# Design review of an antibody Fv against a Legionellales Vir protein

The site on this Vir protein, from Legionellales, posed a problem of mixed chemistry. Aromatic rings on its helices and an adjoining loop lay beside acidic and basic side chains, so a binder had to cover nonpolar surface while finding partners for the polar groups it shielded from water.

Target sequence: MSSSSKDAFKAERRIDLLFSKFAAFYGHVWRSQFKDEVFLKFAKREWQEALSDFTDAVLTKAILNCRDFYELPPTLPQLLYCCRQIRKQESFYVVKDVYQPANKAVVSSCLQKCKELLAK

Starting Fv: VH: EVQLVESGGGLVQPGGSLRLSCVASGLIHSSGPMSWVRQAPGKGLEWVSAIIGSEGTAYYSDSVKGRFTISRDSSMNTLYLQMDSLRVEDTAVYFCARLVKLWSRDGTHPPLVLKYWGQGTLVTVSS VL: QSVVTQPPSVSAAPGQKVTISCSGGSFGSGSSGASWYQQLPGTAPKLLIYDNSQRLSGIPDRFSGSKSGTSATLDITGLQTGDEADYYCGTGDNTTYSYVFGGGTKLTVL

Folding the sequences together gives this model.
């Protein structure tokens, strides 16, 4: 199987999982937006393209933040905002580690937490 | 229907300890953030503590830091407030409440609000 | 102690308008916006308004809010006897999850 075919398959599974999770979290409020199967496929493609620059770790944290804090599902711009905020937080830890001596236990704990979120 | 029910209030002497409970039902997700807010008789509302995430990260007001401990059970259905080294000024009705974020129209900072509240339980600290 | 100031009481006749102010530095930087809570006698607080001016679903449009700088305002028009309550403004911090309330305003409908 070519590398391009594997990447397309992973992208499809990633967005299918996101849509399934939001359907489970929000029920009819989510599903009612995507009753038409043709529109659903189009929406999945648009959402995947918009989210493609975020790692699986960042996207997973954003989805869980929606579950834990928000009673209503995000729009695409709202989810992008969540992802950008989480990416900023991860960049802050990397910059701090490079420019200032940090307690290695604190840095290791932050990195381990990120790895655990990816494994979910 | 979301319901939050506090219990465990009572009369206690200064320096004593008391443990409050809050049983939650009807929440979409039990792991979401929870908070304690208190109201001294005839006074206003004062935020006390919050707990977030499945890992149980806890935050406290300066007035209770080091004396109170917020926690919740493994099922996430029951919130606790362990109150140690109690003082007369801790006398209040204690409410548990659910913190939520709402979607902002302007997209700057998401509003953080206390949307669901229990009925309260009275704690009296007196000799 | 609250760092947010409200008048301790306001009163007006049925059908009239009241304005409750709320001011303090907590609304200026890093805040989650102004929220307003109604506490009817003997009950828990109830959220009315969030994000300065957004009404929670089911709240009548005679309740309205606004914010300018470090000052927030709740307006209640068409005053009814059932509006007699204590009103609190508040704001939260998305980083520490701390929450600050104003001292509260007792509304009496005469």
């Amino acid at each position: 199987m070519s590398s391009s075919s594997k990447d397309a398959f992973k992208a499809e599974r990633r967005i299918d999982l996101l849509f399934s999770k939001f359907a489970a979290f929000y029920g009819h409020v989510w599903r009612s937006q995507f009753k038409d199967e043709v529109f659903l496929k189009f929406a999945k493609r648009e959402w995947q393209e918009a989210l493609s620059d975020f790692t699986d770790a960042v996207l997973t944290k954003a989805i869980l933040n929606c579950r834990d804090f928000y009673e209503l599902p995000p729009t695409l711009p709202q989810l992008l905002y969540c992802c950008r905020q989480i990416r900023k937080q991860e960049s802050f830890y990397v910059v701090k580690d490079v420019y200032q001596p940090a307690n290695k236990a604190v840095v290791s704990s932050c990195l381990q937490k990120c790895k655990e979120l990816l494994a979910k | 229907e979301v319901q939050l029910v506090e219990s465990g209030g009572g009369l206690v002497q200064p320096g004593g300890s008391l443990r409050l409970s809050c049983v939650a039902s009807g929440l979409i997700h039990s792991s979401g953030p929870m908070s304690w807010v208190r109201q001294a008789p005839g006074k206003g509302l004062e935020w006390v503590s919050a707990i977030i995430g499945s890992e149980g990260t806890a935050y406290y007001s300066d007035s209770v830091k080091g004396r109170f401990t917020i926690s919740r059970d493994s099922s996430m259905n029951t919130l606790y407030l362990q109150m140690d080294s109690l003082r007369v000024e801790d006398t209040a009705v204690y409410f548990c409440a659910r913190l939520v974020k709402l979607w902002s129209r302007d997209g700057t900072h998401p509003p953080l609000v206390l949307k669901y509240w229990g009925q309260g339980t009275l704690v009296t600290v007196s000799s | 102690q609250s760092v947010v100031t409200q008048p301790p009481s306001v009163s007006a006749a049925p059908g009239q308008k009241v304005t409750i102010s709320c001011s303090g530095g907590s609304f200026g930087s890093g805040s989650s916006g102004a929220s307003w809570y109604q506490q009817l006698p003997g009950t828990a607080p109830k959220l009315l308004i969030y994000d300065n001016s957004q009404r929670l679903s089911g709240i009548p449009d005679r309740f309205s809010g606004s914010k300018s700088g470090t000052s927030a305002t709740l307006d209640i028009t068409g005053l009814q006897t059932g509006d007699e309550a204590d009103y609190y403004c508040g704001t939260g911090d998305n980083t520490t999850y701390s929450y600050v309330f104003g001292g509260g305003t007792k509304l009496t409908v005469l």

Every complex described here was modelled, and every binding outcome was predicted from those models rather than measured. Numbering runs sequentially along each chain and follows no antibody scheme. Binder residues are marked heavy or light, and all others belong to the target. Each mutant was made from, and compared with, the best design up to that point, called the baseline.

## The loops around target D68 and F69

Heavy P33A, in CDR-H1, was predicted to improve binding. The proline had rested against target F69. Alanine kept that contact and added a backbone-to-backbone hydrogen bond with D68. Proline has no amide hydrogen and restricts the main chain, so its replacement plausibly allowed this pairing. Elsewhere, heavy S31 gained a hydrogen bond to R67, heavy K101 gained one to N65, and heavy I52 settled against F69. This mutant became the baseline.

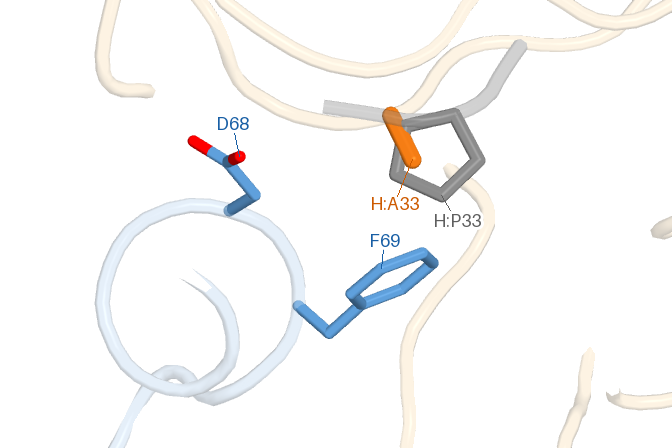
Heavy P33A beside target D68 and F69, with the old side chain in gray, the new one in orange and target residues in blue. In every panel, a dashed line is a polar contact in that particular model; the discussion ignores those that don't recur across predictions.

Heavy R98Y + light S29T brought a large predicted loss. In CDR-H3, the arginine had donated a hydrogen bond to the backbone of target D68, whereas tyrosine found no lasting contact. Light position 29, in CDR-L1, had no stable target partner as either residue. Heavy A33 lost its hold on D68 and F69, and heavy S31 its bond to R67, although heavy H29 picked up Y26 and the backbones of R67 and Y70. The arginine's removal seemed the likelier cause, but the pair did not separate the two effects.

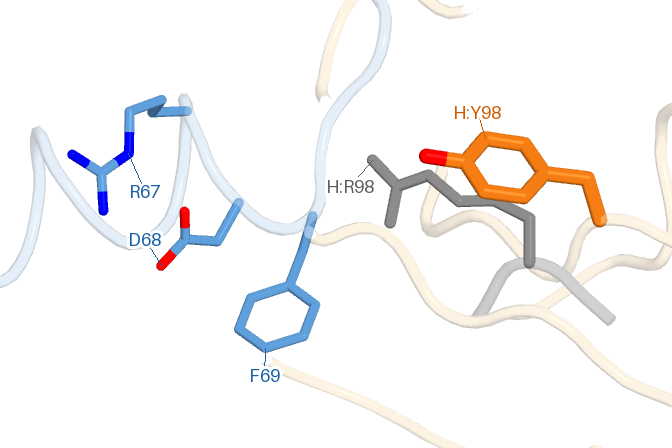
Heavy R98Y with target R67, D68 and F69.

The CDR-H3 mutant heavy L99I + heavy K101Q was a poorer predicted binder. Isoleucine lay against target F69, where leucine had only grazed D68 and F69. Glutamine preserved the lysine's main-chain bond with F69 and its contact with F69 and Y70, but dropped the hydrogen bond to N65. That loss may have outweighed the closer fit of the isoleucine, though either replacement could have been responsible.

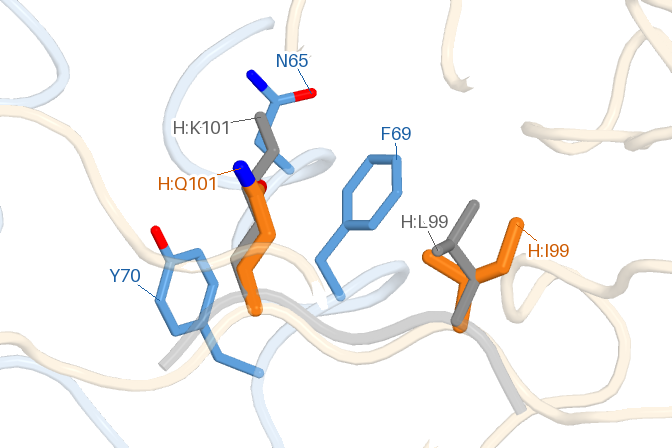
Heavy L99I + heavy K101Q with target N65, F69 and Y70.

## CDR-H1 and its neighbours in the third loops

Heavy I28R was predicted to impair binding. In this baseline the CDR-H1 isoleucine had no persistent target contact. Arginine reached Y26 and hydrogen-bonded to the backbones of Y26 and E71, while heavy H29 gained a bond to the R67 backbone. However, heavy K101 lost its bond to N65. The new bonds may not have repaid the cost of immobilising a long, charged side chain and stripping away some of its water.

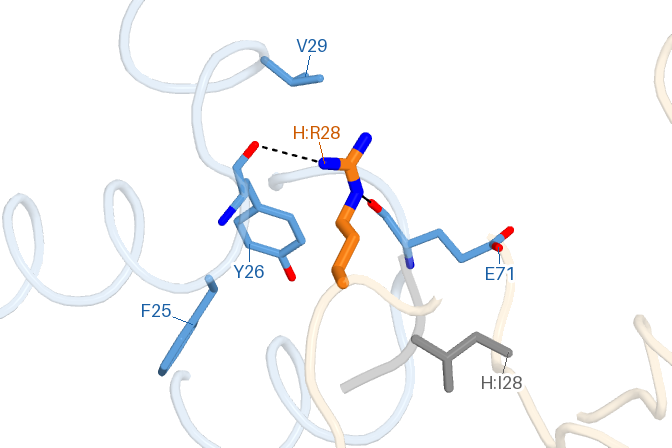
Heavy I28R among target F25, Y26, V29 and E71.

Heavy H29W + heavy K101F gave a far poorer predicted binder. The histidine had leaned on target R67, and the lysine had engaged N65, F69 and Y70. With both replaced by bulky aromatics, the Fv could not be placed reliably on the target, leaving no new contacts to interpret and no way to assign the loss to either position.

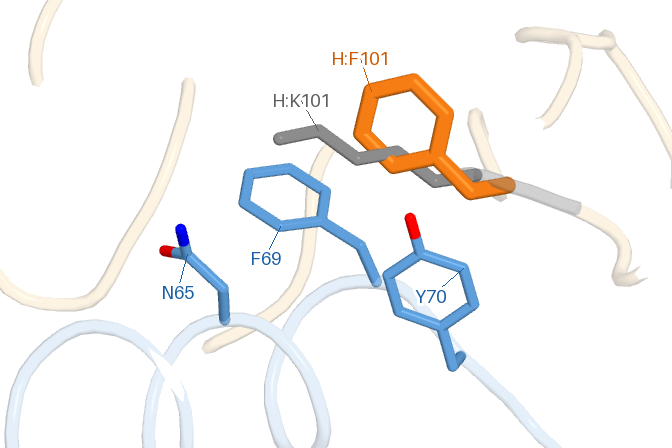
Heavy K101F with target N65, F69 and Y70.

Heavy G32P, also in CDR-H1, produced a predicted loss. Glycine and proline each only brushed target D68, so the contacts did not explain the result. The loop may have needed a backbone shape that glycine permits and proline resists.

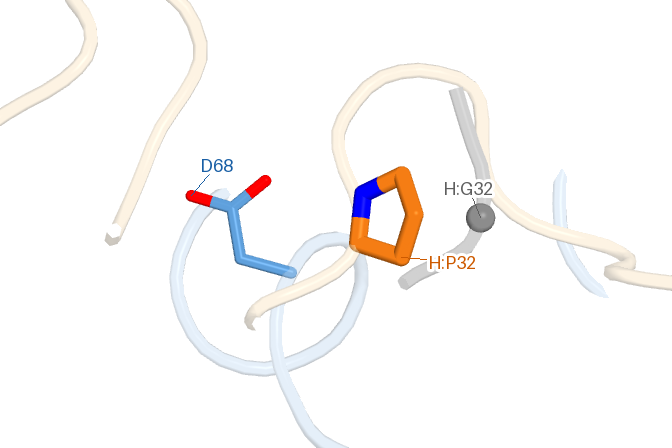
Heavy G32P next to target D68.

Heavy R98S was predicted to impair binding. The short serine made no stable target contact, and the arginine's bond to the D68 backbone disappeared. The Fv shifted, losing the hydrogen bonds from heavy S31 to R67, heavy A33 to D68 and heavy K101 to N65. Both mutants lacking heavy R98 had now loosened the same stretch of CDR-H1, which suggested that this arginine helped align the neighbouring loop with the target.

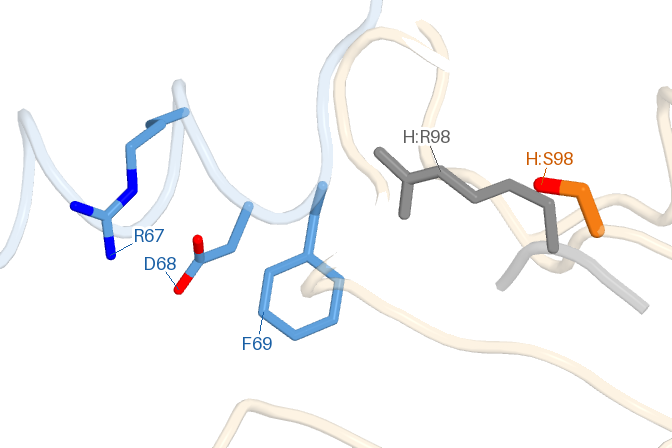
Heavy R98S with target R67, D68 and F69.

Heavy K101F + light Y97F led to a large predicted loss. The heavy-chain phenylalanine retained the backbone bond with target F69 and still lay against F69 and Y70, but its side chain could not hydrogen-bond to N65. In CDR-L3, the ring stayed on F69 without its hydroxyl. The binding orientation changed, and heavy A33 lost its bond with D68, heavy W103 left C66, and heavy L112 left F69. Every mutant that replaced heavy K101 had fared worse, consistent with a need for its polar tip, but each also carried a second replacement. The baseline still held only heavy P33A.

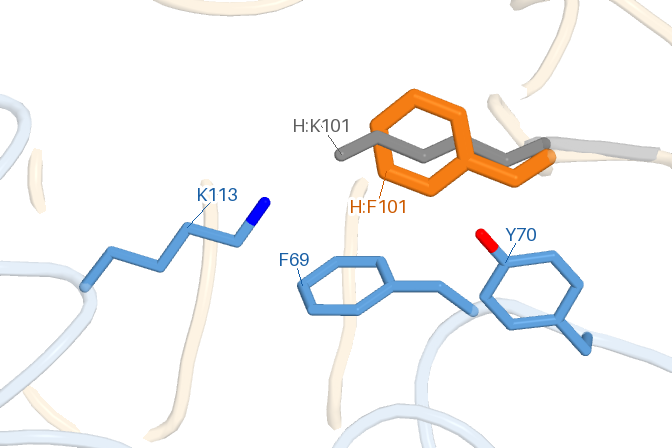
Heavy K101F with target F69, Y70 and K113, the old binder overlaid on the new pose.

## The CDR-H3 tip near target Y70 and Q78

Heavy S31H + heavy W103F yielded a predicted gain. In CDR-H1, histidine lay against target R67 in place of the serine's hydrogen bonds to R67 and D68. In CDR-H3, tryptophan had sat among C66, Y70, P74, Q78 and C82 and hydrogen-bonded to the L72 backbone. The smaller phenylalanine kept Y70 and Q78, met Y81 and gave up the rest.

The Fv also moved, bringing heavy I28 onto a hydrophobic patch formed by Y26, V29 and L72. Giving up local contacts may therefore have allowed a better fit across the site, although this mutant alone could not show which replacement mattered. Both were carried forward with heavy P33A as the new baseline.

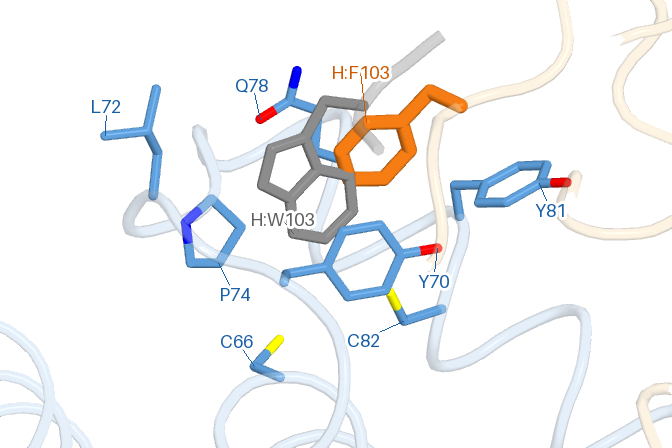
Heavy W103F among target C66, Y70, L72, P74, Q78, Y81 and C82.

## CDR-L3 and CDR-H3

Light T95I left predicted binding essentially unchanged. Neither threonine nor isoleucine at this CDR-L3 position engaged the target consistently, which probably explained the tolerance. Hydrogen bonds from the backbone of heavy L102 to Y70 and from that of heavy T108 to Q85 were lost without evident cost. The replacement was not kept.

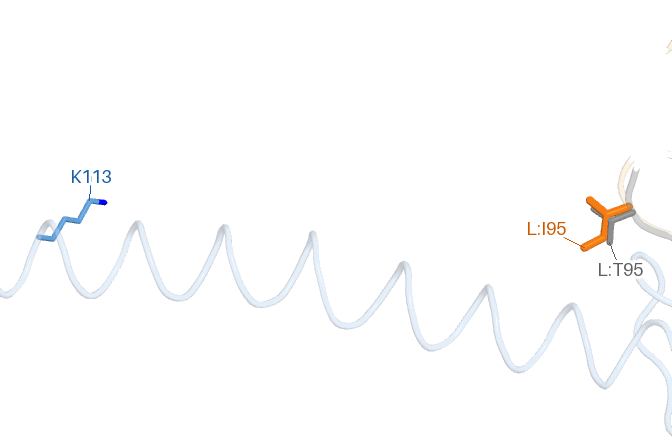
Light T95I with target K113.

Heavy F103W, a return to the starting residue, was predicted to impair binding greatly. Tryptophan recovered its former surroundings, including target C66, P74, C82 and the bond to the L72 backbone, and gave up Y81. The Fv shifted, taking heavy I28 away from V29 and L72 and heavy H29 away from Y26. This single replacement showed that phenylalanine was strongly preferred when heavy H31 was present. The larger ring probably held the Fv in a position that suited its own pocket at the expense of CDR-H1.

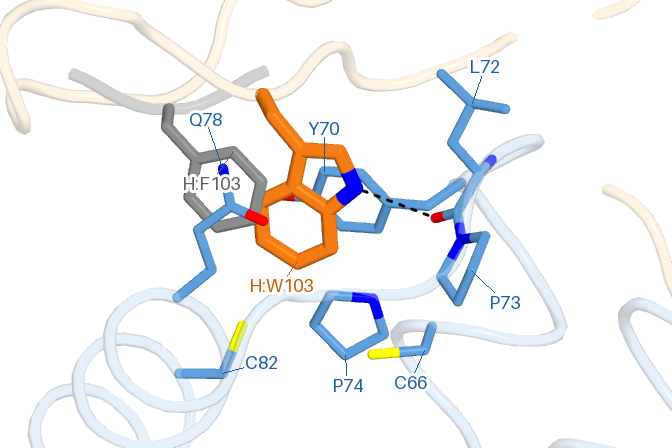
Heavy F103W among target C66, Y70, L72, P74, Q78 and C82.

## Across the heavy-chain face

Heavy I52T, in CDR-H2, made a much poorer predicted binder. Isoleucine had covered target D68 and F69, which the smaller, more polar threonine scarcely reached. In the altered pose, heavy S54 hydrogen-bonded to D68, heavy I28 exchanged V29 and L72 for E71, and heavy H29 left F25. Nonpolar bulk here seemed to support both the cover over F69 and the placement of CDR-H1, and the added polar bonds evidently did not compensate.

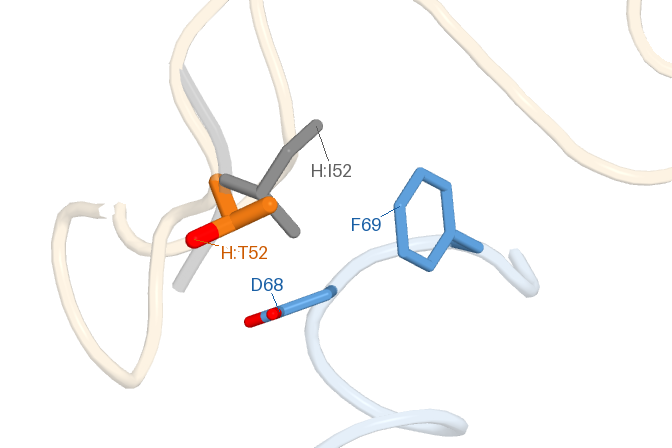
Heavy I52T beside target D68 and F69, the old binder overlaid on the new pose.

Heavy I28R, now made in the newer baseline, again gave a predicted loss. This time the isoleucine had been seated on target Y26, V29 and L72. Arginine kept only Y26 from that patch and bonded to the E71 backbone. Heavy V100, heavy T108 and heavy P110 gained contacts with E71, Y81 and Q85 respectively, but heavy H29 left Y26, and the bonds from heavy S54 to R67 and heavy L102 to Y70 broke. A loss in both backgrounds suggested that a long, charged side chain was ill suited to this mostly nonpolar edge.

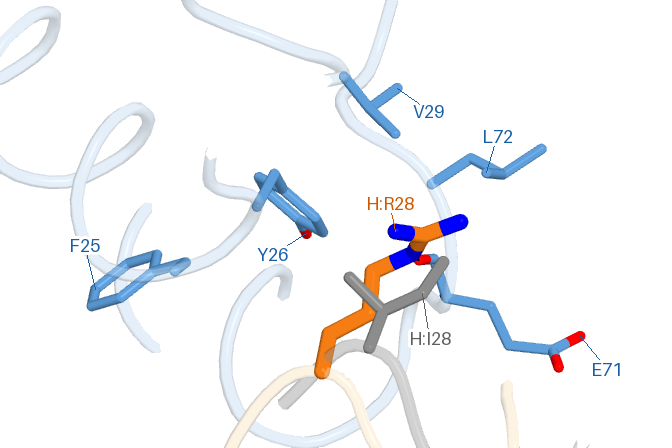
Heavy I28R with target F25, Y26, V29, E71 and L72, the old binder overlaid on the new pose.

Heavy F103W + light T95I resulted in a large predicted loss. Tryptophan again exchanged target Y81 for its old pocket and the L72 backbone bond, while the light-chain isoleucine found no lasting partner. As the Fv moved, the heavy T108 backbone gained a bond to Y81, but heavy I28 came off Y26, V29 and L72 altogether. Since light T95I alone had been neutral and heavy F103W alone very costly, the tryptophan most likely accounted for the result.

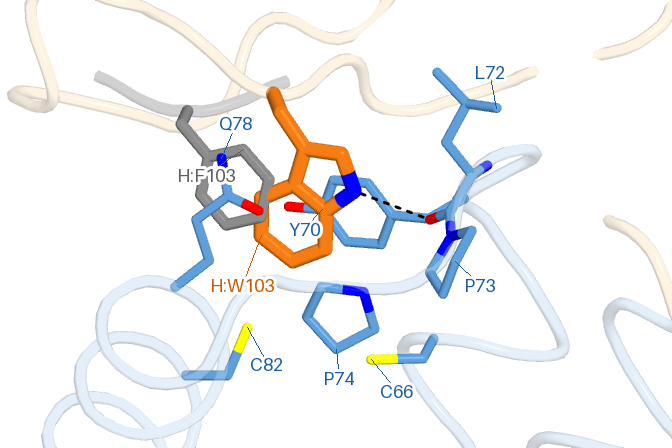
Heavy F103W with target C66, Y70, L72, P73, P74, Q78 and C82.

## The whole interface

The best design carried heavy S31H + heavy P33A + heavy W103F. It was a far better predicted binder than the starting Fv, and its interface was modelled with confidence.

Final Fv: VH: EVQLVESGGGLVQPGGSLRLSCVASGLIHSHGAMSWVRQAPGKGLEWVSAIIGSEGTAYYSDSVKGRFTISRDSSMNTLYLQMDSLRVEDTAVYFCARLVKLFSRDGTHPPLVLKYWGQGTLVTVSS VL: QSVVTQPPSVSAAPGQKVTISCSGGSFGSGSSGASWYQQLPGTAPKLLIYDNSQRLSGIPDRFSGSKSGTSATLDITGLQTGDEADYYCGTGDNTTYSYVFGGGTKLTVL

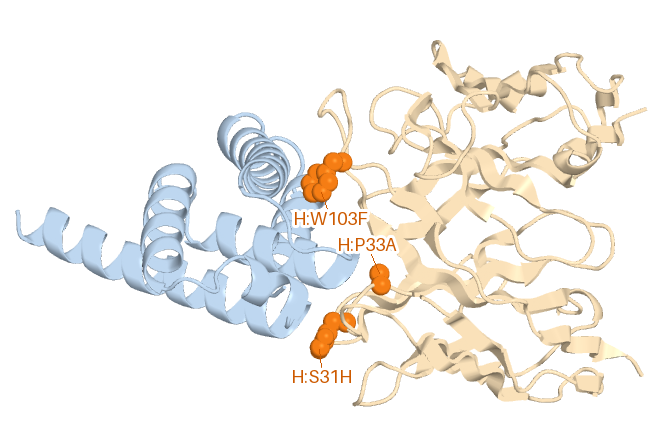
The final complex, with the target in pale blue, the binder in pale orange and the side chains that differ from the start as orange spheres.

The predictions favored a binder centred on target D68, F69 and Y70. Heavy A33 and heavy K101 paired with the target backbone and, together with heavy I52, heavy L112 and light Y97, surrounded F69. Here the preference was for alanine over proline at heavy 33, glycine over proline at heavy 32, a full-sized hydrophobic side chain at heavy 52 and arginine at heavy 98. Lysine at heavy 101, reaching N65, was supported only by double mutants. Salt bridges from heavy E55 to R67 and heavy K115 to E71 flanked this core, but neither was tested.

Farther out, the predictions favored phenylalanine at heavy 103 in the company of heavy H31, whose own contribution remained unclear, and a nonpolar residue at heavy 28 facing Y26, V29 and L72. They argued against restoring tryptophan at heavy 103, placing arginine at heavy 28, or shrinking heavy 52 to a polar residue. Extra local hydrogen bonds were a poor guide at this site, where the best predicted binder kept CDR-H1 and CDR-H3 seated together.